The target is the bacterial enzyme [Ribosomal protein uS5]-alanine N-acetyltransferase.

Target sequence: MSEPLVLQTARCTLRQPTRDDAGAVAAFYVRNRDFHAPFEPRRPESYYEETYWQGQLEVNNREFVEGRSCRFFLFEKQCAKVIGTANFTGIMRLAMQACYLGYSLDQDYQGRGLMSEALKTMIDYAFSPTGMNLHRIMANHLPDNRRSETLLKKLGFEVEGYAREYLMIDGRWRDHVLTALTNRNWQPAQVD

Starting binder sequence: DSTVEMTLSKRQFERMMKRVLNTGIISEEEKEDILEEAEDLLDDDSDDDDDELRVKLSDKIKMIVRKKPKDGRYRVKIYFR

Folding the sequences together gives this model.
């Protein structure tokens, strides 16, 4: 049976929501729909309904147990309000030892360093032998997404390339800047 | 500063300790002490509820492990500076 994984920072808790959190998750997406739309793929209308999340959170948990992704939601400390997401996806082992990073933050929580604080903890966990022991994290952003560009540089991500028409975002095929962070202390402690 | 918490089965804890001891971030002298303490914590015949393993992985990373009595699981807390 899967055991809970919780990351604590000074100001927020990163955890994997359960079925009981579906309302708070849906509310996060509803509050931020217009703010996030220019930076994300279009979502079906069901994405903004609690019932969708009741099922989808169980799917996310199965993917975590299977080692394919690790999808955190950011909660304010001492309450159930969701204020962001931070996800490792496409977890690859063997020769790759890598994953992709994606994240989003509530529009009213911008400019306070909260996502930087959260992602630093996630990176520590991802690179630690006591955590995921990954070698590399990849993060891609729209060329004009200055918030992501600044954040990833601050965390030490380096540009590795440019992908033309990488994703359909807000009705258009959009280019992305390809970045990555490498674990220079990675060791072949292979037991998983 | 931040923390990570998890609860591991005996097998999961053993696997984590193997990763930690094989990383090269711990000196060979420290490995022997840590291994002995981990083996004591894994001992099924111990009934001391206050037993814990404390490992300083680096200047920036500390780990504390406690065996949960009765259910045989291991509570792990990792502190990152």
């Amino acid at each position: 049976m899967s055991e809970p994984l919780v990351l604590q920072t000074a100001r927020c808790t990163l955890r994997q929501p359960t079925r009981d959190d579906a309302g708070a998750v849906a509310a996060f997406y509803v509050r931020n729909r217009d703010f996030h739309a220019p930076f994300e793929p279009r979502r079906p209308e069901s994405y903004y309904e609690e019932t969708y999340w009741q099922g989808q959170l169980e799917v996310n948990n199965r993917e975590f147990v299977e080692g394919r992704s690790c999808r955190f939601f950011l909660f304010e400390k001492q309450c159930a309000k969701v204020i962001g997401t931070a996800n490792f996806t496409g977890i690859m082992r063997l020769a790759m030892q890598a994953c992709y990073l994606g994240y989003s933050l509530d529009q009213d929580y911008q400019g306070r360093g909260l996502m930087s604080e959260a992602l630093k903890t996630m990176i520590d966990y991802a690179f630690s032998p006591t955590g995921m022991n990954l070698h590399r994290i990849m993060a891609n952003h729209l060329p004009d997404n200055r918030r992501s560009e600044t954040l990833l540089k601050k965390l030490g991500f380096e540009v590795e390339g440019y992908a033309r028409e990488y994703l359909m975002i807000d009705g258009r095929w959009r280019d992305h800047v390809l970045t990555a962070l490498t674990n220079r202390n990675w060791q072949p402690a292979q037991v998983d | 500063d931040s923390t990570v918490e998890m609860t591991l089965s005996k097998r999961q804890f053993e696997r984590m300790m193997k990763r930690v001891l094989n990383t090269g971030i711990i000196s060979e002298e420290e490995k022997e002490d840590i291994l002995e303490e981990a083996e004591d914590l894994l001992d099924d015949d111990s009934d001391d509820d206050d037993d814990e393993l404390r490992v300083k992985l680096s200047d920036k990373i500390k780990m504390i492990v406690r065996k949960k009595p009765k259910d045989g699981r291991y509570r792990v807390k990792i502190y990152f500076r």

The structures here are computed, and so is the direction of every change in binding; no measurement has confirmed any of it.

Take the starting binder as the template. T7 sits on its first strand, resting against the target's E3, while K31 sits on the second helix and touches nothing on the target. Kindly let me know what you would expect T7V plus K31F to do to the strength of binding, if anything.

Prediction: probably strengthen it. V7 now lightly meets the target's P4 instead of E3, and F31 still has no partner. A plausible reason is that nonpolar valine suits a proline neighbor better than threonine does, but the contacts are too thin to explain the gain, and the two swaps aren't separated. Both carry forward into the template.

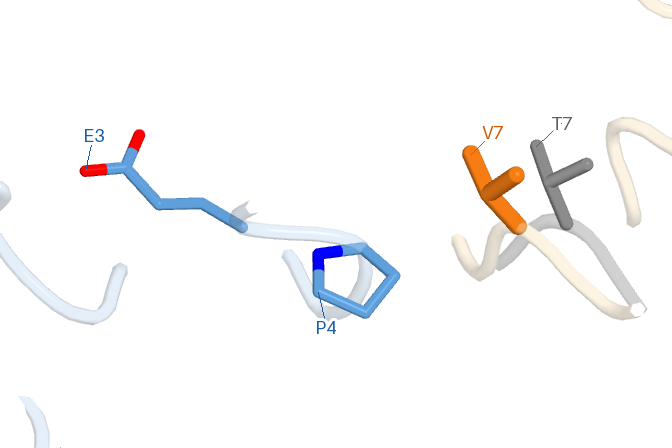
Close-up of T7V, with the old side chain in gray, the new one in orange and the target's E3 and P4 in blue. Each close-up shows one of several predicted models, with close polar atoms joined by dashes; the text counts only contacts that most of the models share.

Next, two more swaps on the binder's first strand. S2 rests against the target's T121, and E5 pairs with the target's V6, backbone to backbone. I'd be much obliged if you could tell me whether S2G together with E5T improves the affinity of this binder for the target.

Prediction: no, affinity drops. The whole binder shifts. T5 now pairs with the target's Q8 rather than V6, V7 picks up V6, and T3 loses its backbone pairing with Q8. V4 also comes away from L7, and R19 loses its hydrogen bond to the backbone of P129. The likely reason is that the new strand alignment costs more than it returns. The template stays as it was.

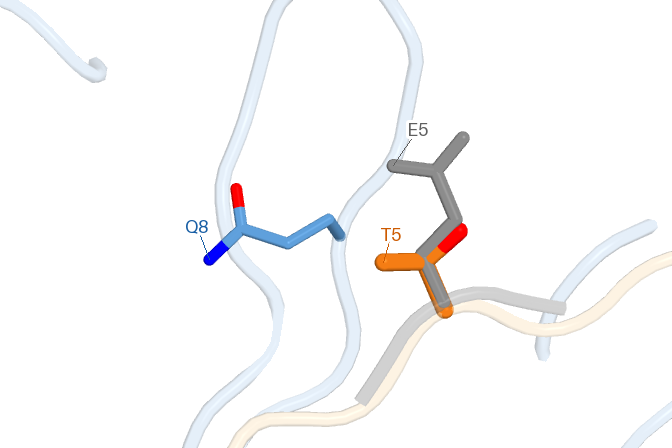
Close-up of E5T, with the old binder laid onto the new pose and the target's Q8 drawn.

V7 still lightly meets the target's P4. F80, on the binder's last strand, lies against the target's D124 and S128. Sort the V7T, F80S double mutant into one of three bins: stronger binder, weaker binder, or no change.

Prediction: weaker binder, by a wide margin. The model no longer settles on a trustworthy placement, so there are no new contacts to read. The starting binder also had T7 and still docked, which points suspicion at F80S: serine is small and polar where phenylalanine is large and aromatic. That is an inference, since the swaps came together. Neither is kept.

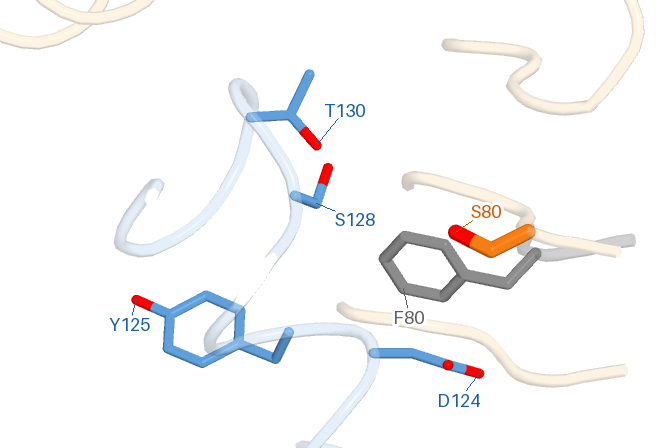
Close-up of F80S, with the target's D124, Y125, S128 and T130 drawn.

M6, on the binder's first strand, rests against the target's L5. S58, on the second strand, touches nothing on the target. How does M6R with S58T look for binding?

Prediction: unremarkable, with binding unchanged. R6 keeps its place against L5, and its side chain adds a hydrogen bond to the backbone of the target's T130. T58 remains without a partner. Perhaps the new polar contact merely offsets the loss of methionine's greasy surface. The template doesn't change.

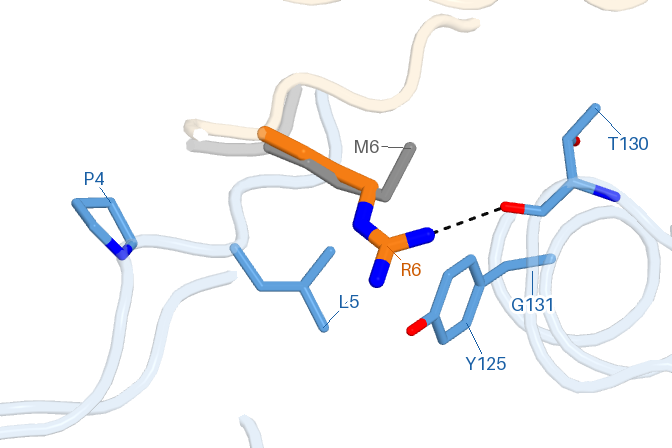
Close-up of M6R, with the target's P4, L5, Y125, T130 and G131 drawn.

R19, on the binder's first helix, hydrogen-bonds to the backbone of the target's P129 and G131 and rests against A189. F80 still covers D124 and S128. Answer with up, down, or flat: how does the R19K, F80L variant affect binding?

Prediction: down, and steeply. K19 keeps the hydrogen bond to the backbone of G131 but loses both P129 and A189. L80 still reaches D124 and S128, so contacts alone don't show what is wrong there, though leucine does lack phenylalanine's aromatic ring. Small gains elsewhere, such as S2 hydrogen-bonding to D124, don't make up for it. The two swaps can't be told apart, and both are dropped.

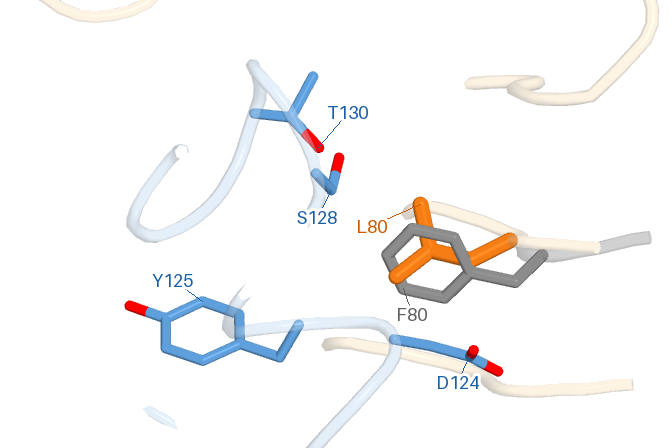
Close-up of F80L, with the target's D124, Y125, S128 and T130 drawn.

K18, on the binder's first helix, has no lasting contact with the target. I25, in the loop just after that helix, only grazes the target's P129. How's binding affected by K18R and I25Q?

Prediction: positively. R18 now lies against the target's V191, Q25 grazes P129 much as I25 did, and nearby T23 gains contact with A189. Arginine's larger side chain may simply reach what lysine's doesn't, although the pair was tried only as a pair. Both swaps join the template.

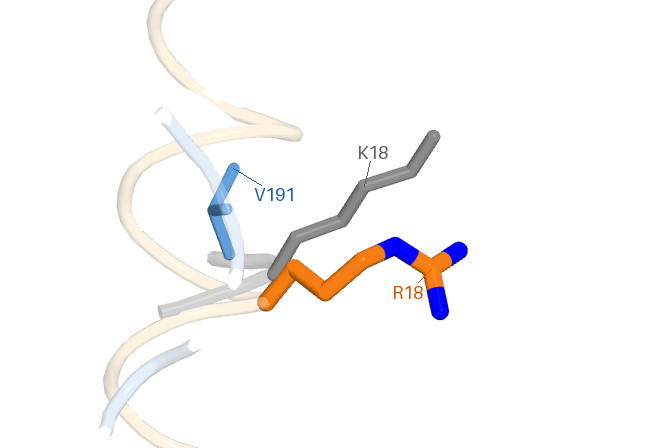
Close-up of K18R, with the target's V191 drawn.

M6 is against the target's L5, as before. T23, near the end of the binder's first helix, touches P129, Q187 and A189. Kindly let me know what you would expect M6Q plus T23A to do to the strength of binding, if anything.

Prediction: probably nothing. Q6 stays against L5 and gains a side-chain hydrogen bond to the backbone of T130. The smaller A23 keeps only P129. Around them, R18 loses V191 and N22 loses A189, while R19 reaches N133 and K68 forms a salt bridge with E3. Gains and losses seem to cancel. The template stands.

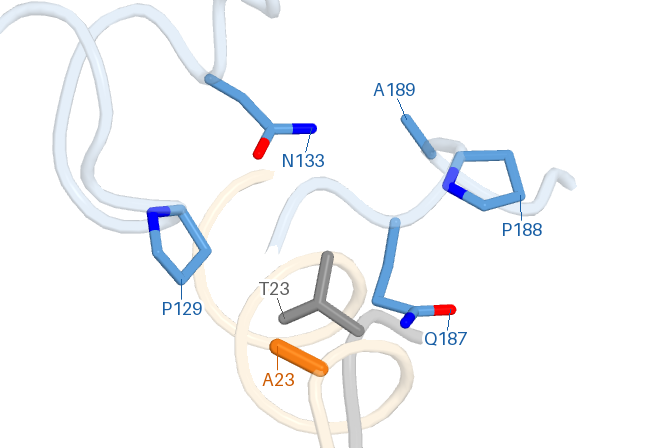
Close-up of T23A, with the target's P129, N133, Q187, P188 and A189 drawn.

E5 pairs with the target's V6 through its backbone. I78, on the binder's last strand, rests against the target's T130. I'd be much obliged if you could tell me whether E5R with I78Y improves the affinity of this binder for the target.

Prediction: no, affinity drops, and sharply. The model again fails to find a placement it can trust, so contacts can't say why. E5R reverses a charge and I78Y puts a bulkier, more polar side chain beside T130; either could be the trouble, or both. Neither goes forward.

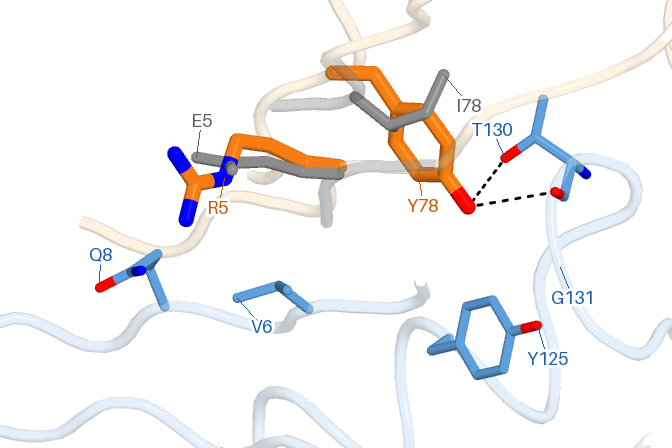
Close-up of E5R and I78Y, with the target's V6, Q8, Y125, T130 and G131 drawn.

T3, on the binder's first strand, pairs backbone to backbone with the target's Q8, and F80 rests against D124 and S128. Sort the T3A, F80L mutant into one of three bins: stronger binder, weaker binder, or no change.

Prediction: weaker binder. A3 keeps the pairing with Q8, as a backbone contact allows. L80 holds on to D124 but loses S128, and T23 loses A189. Leucine's smaller, non-aromatic side chain may cover this patch less well, but T3A came along with it and can't be cleared. The template is unchanged.

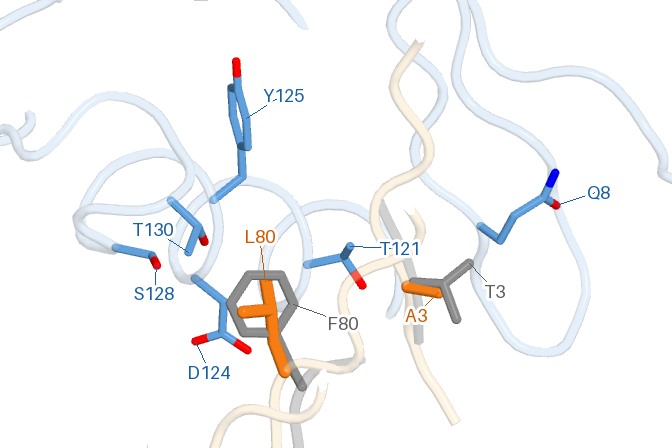
Close-up of F80L and T3A, with the target's Q8, T121, D124, Y125, S128 and T130 drawn.

S2G and E5T return, this time on a template that also carries R18 and Q25. S2 rests against the target's T121, and E5 pairs with V6 through its backbone. How does the pair look for binding now?

Prediction: promising; binding improves. G2 only grazes Q8 and T121, but T5 keeps the backbone pairing with V6, and F80 now also meets Y125. R18 gives up V191, so that contact isn't essential to the gain. The same swaps looked harmful when the binder shifted; here the strand keeps its alignment, which is probably the difference. Why it holds this time, the contacts don't say. Both swaps enter the template.

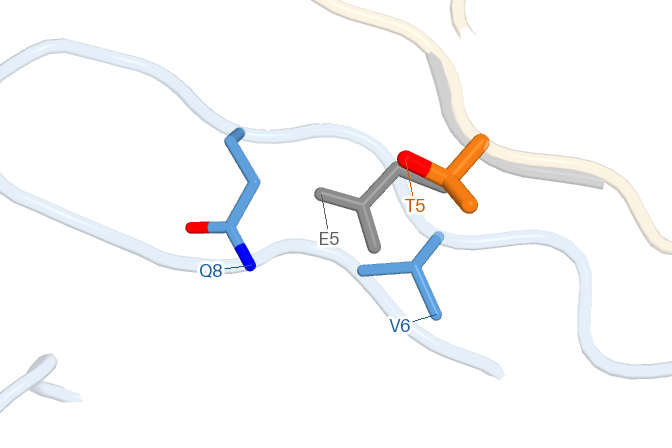
Close-up of E5T, with the target's V6 and Q8 drawn.

S9 and D71 both sit in loops of the binder, and neither has a lasting contact with the target. Answer with up, down, or flat: how does the S9T, D71S variant affect binding?

Prediction: flat. T9 and S71 are as far from the target as the residues they replace. With no partner to gain or lose, little change is what one would expect. The template stays put.

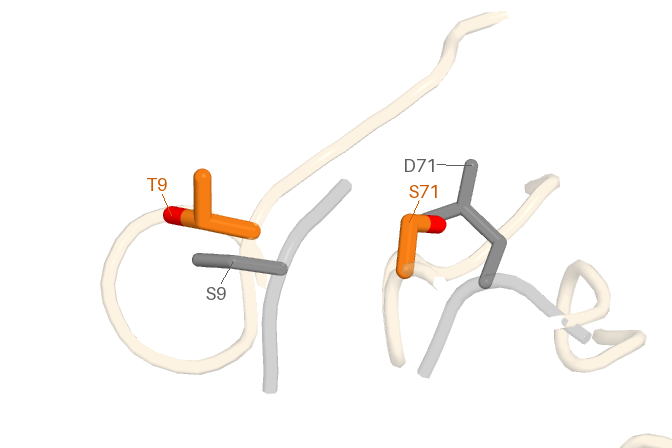
Close-up of S9T and D71S, with no target residue close enough to be drawn.

M6 lies against the target's L5, and S9 is still away from the interface. How's binding affected by M6Q and S9T?

Prediction: it isn't, really. Q6 stays against L5 and adds a side-chain hydrogen bond to the backbone of T130, while T9 touches nothing. R19 gains contact with P129, but T23 loses A189 and F80 loses Y125. Position 6 seems able to trade a greasy contact for a polar one at no clear profit. Neither swap is kept.

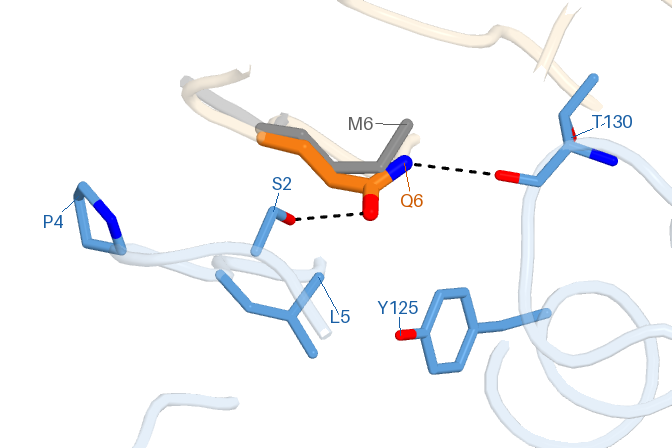
Close-up of M6Q, with the target's P4, L5, Y125 and T130 and residue S2 drawn.

Again M6 starts against the target's L5. R75, on the binder's last strand, has no lasting contact with the target. Kindly let me know what you would expect M6Q plus R75L to do to the strength of binding, if anything.

Prediction: probably nothing. Q6 makes the hydrogen bond to the backbone of T130 but this time leaves L5, and L75 finds no partner. R19 gains P129 and N133, while N22 and T23 lose A189 and F80 loses Y125. Once more the exchange looks roughly even. The template is untouched.

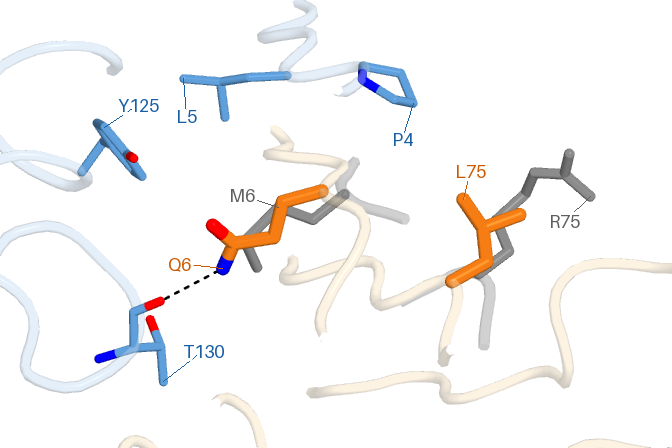
Close-up of M6Q and R75L, with the target's P4, L5, Y125 and T130 drawn.

T23 touches the target's P129, Q187 and A189. E32, on the binder's second helix, touches nothing on the target. I'd be much obliged if you could tell me whether T23A with E32D improves the affinity of this binder for the target.

Prediction: no, affinity is steady. A23 keeps P129 and loses the other two, and N22 loses its hydrogen bond to the backbone of A189. R19 moves onto P129 and N133, which may compensate. D32 keeps the negative charge, still far from the target. Neither swap is adopted.

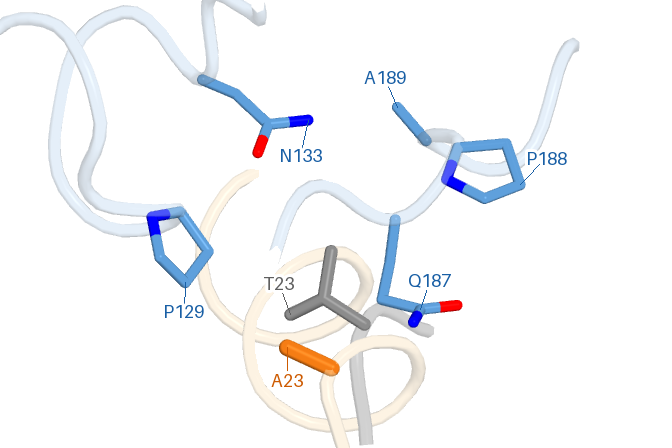
Close-up of T23A, with the target's P129, N133, Q187, P188 and A189 drawn.

K68, in a loop of the binder, has no lasting contact with the target, and I78 rests against T130. Sort the K68S, I78V mutant into one of three bins: stronger binder, weaker binder, or no change.

Prediction: weaker binder, by a large step. V78 only grazes S128 and T130, and the binder shifts: T5 pairs with Q8 instead of V6, T3 loses its pairing with Q8, and V4 leaves L7. Valine is smaller than isoleucine, so it may fail to fill the space by T130, though K68S isn't ruled out. Both are rejected.

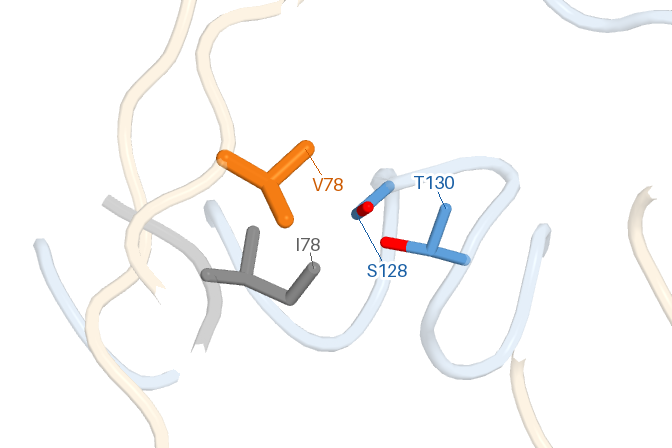
Close-up of I78V, with the target's S128 and T130 drawn.

The best design overall is therefore the template carrying S2G, E5T, T7V, K18R, I25Q and K31F, predicted to bind far better than the starting binder.

Final binder sequence: DGTVTMVLSKRQFERMMRRVLNTGQISEEEFEDILEEAEDLLDDDSDDDDDELRVKLSDKIKMIVRKKPKDGRYRVKIYFR

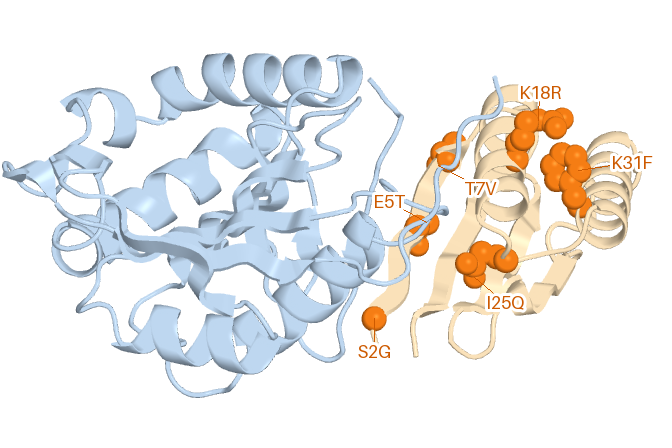
The whole final complex, with the target in pale blue, the binder in pale orange and the side chains that differ from the start as orange spheres.

What does this target want from a binder? The predictions favor a first strand that pairs with the target's own edge, T3 with Q8 and T5 with V6. Both times that alignment slipped, predicted binding fell. V4 belongs to the same strand, a nonpolar side chain against L7 and Y125, and a nonpolar residue at position 7 suits P4.

On the last strand, the predictions favor keeping F80 large and aromatic against D124, Y125 and S128. Leucine and serine there only ever appeared in weaker mutants, though always with a second swap. I78 deserves the same caution: both the bulkier tyrosine and the smaller valine came with large predicted losses, again in company.

On the first helix, R19 offers a long, positively charged side chain that can hydrogen-bond to the backbone around P129. Lysine looked poor there, but only alongside F80L. N22 and T23 add contacts near A189, yet alanine at 23 is tolerated. R18 came in with a predicted gain, shared with Q25, and its contact with V191 comes and goes. R73, never varied, pairs its positive charge with the negative E3.

Position 6 is forgiving: methionine, arginine and glutamine all look about equal. Swaps far from the target mostly look neutral, although K31F arrived with an unexplained gain. Above all, avoid shrinking F80, resizing I78, or anything that lets the first strand slide.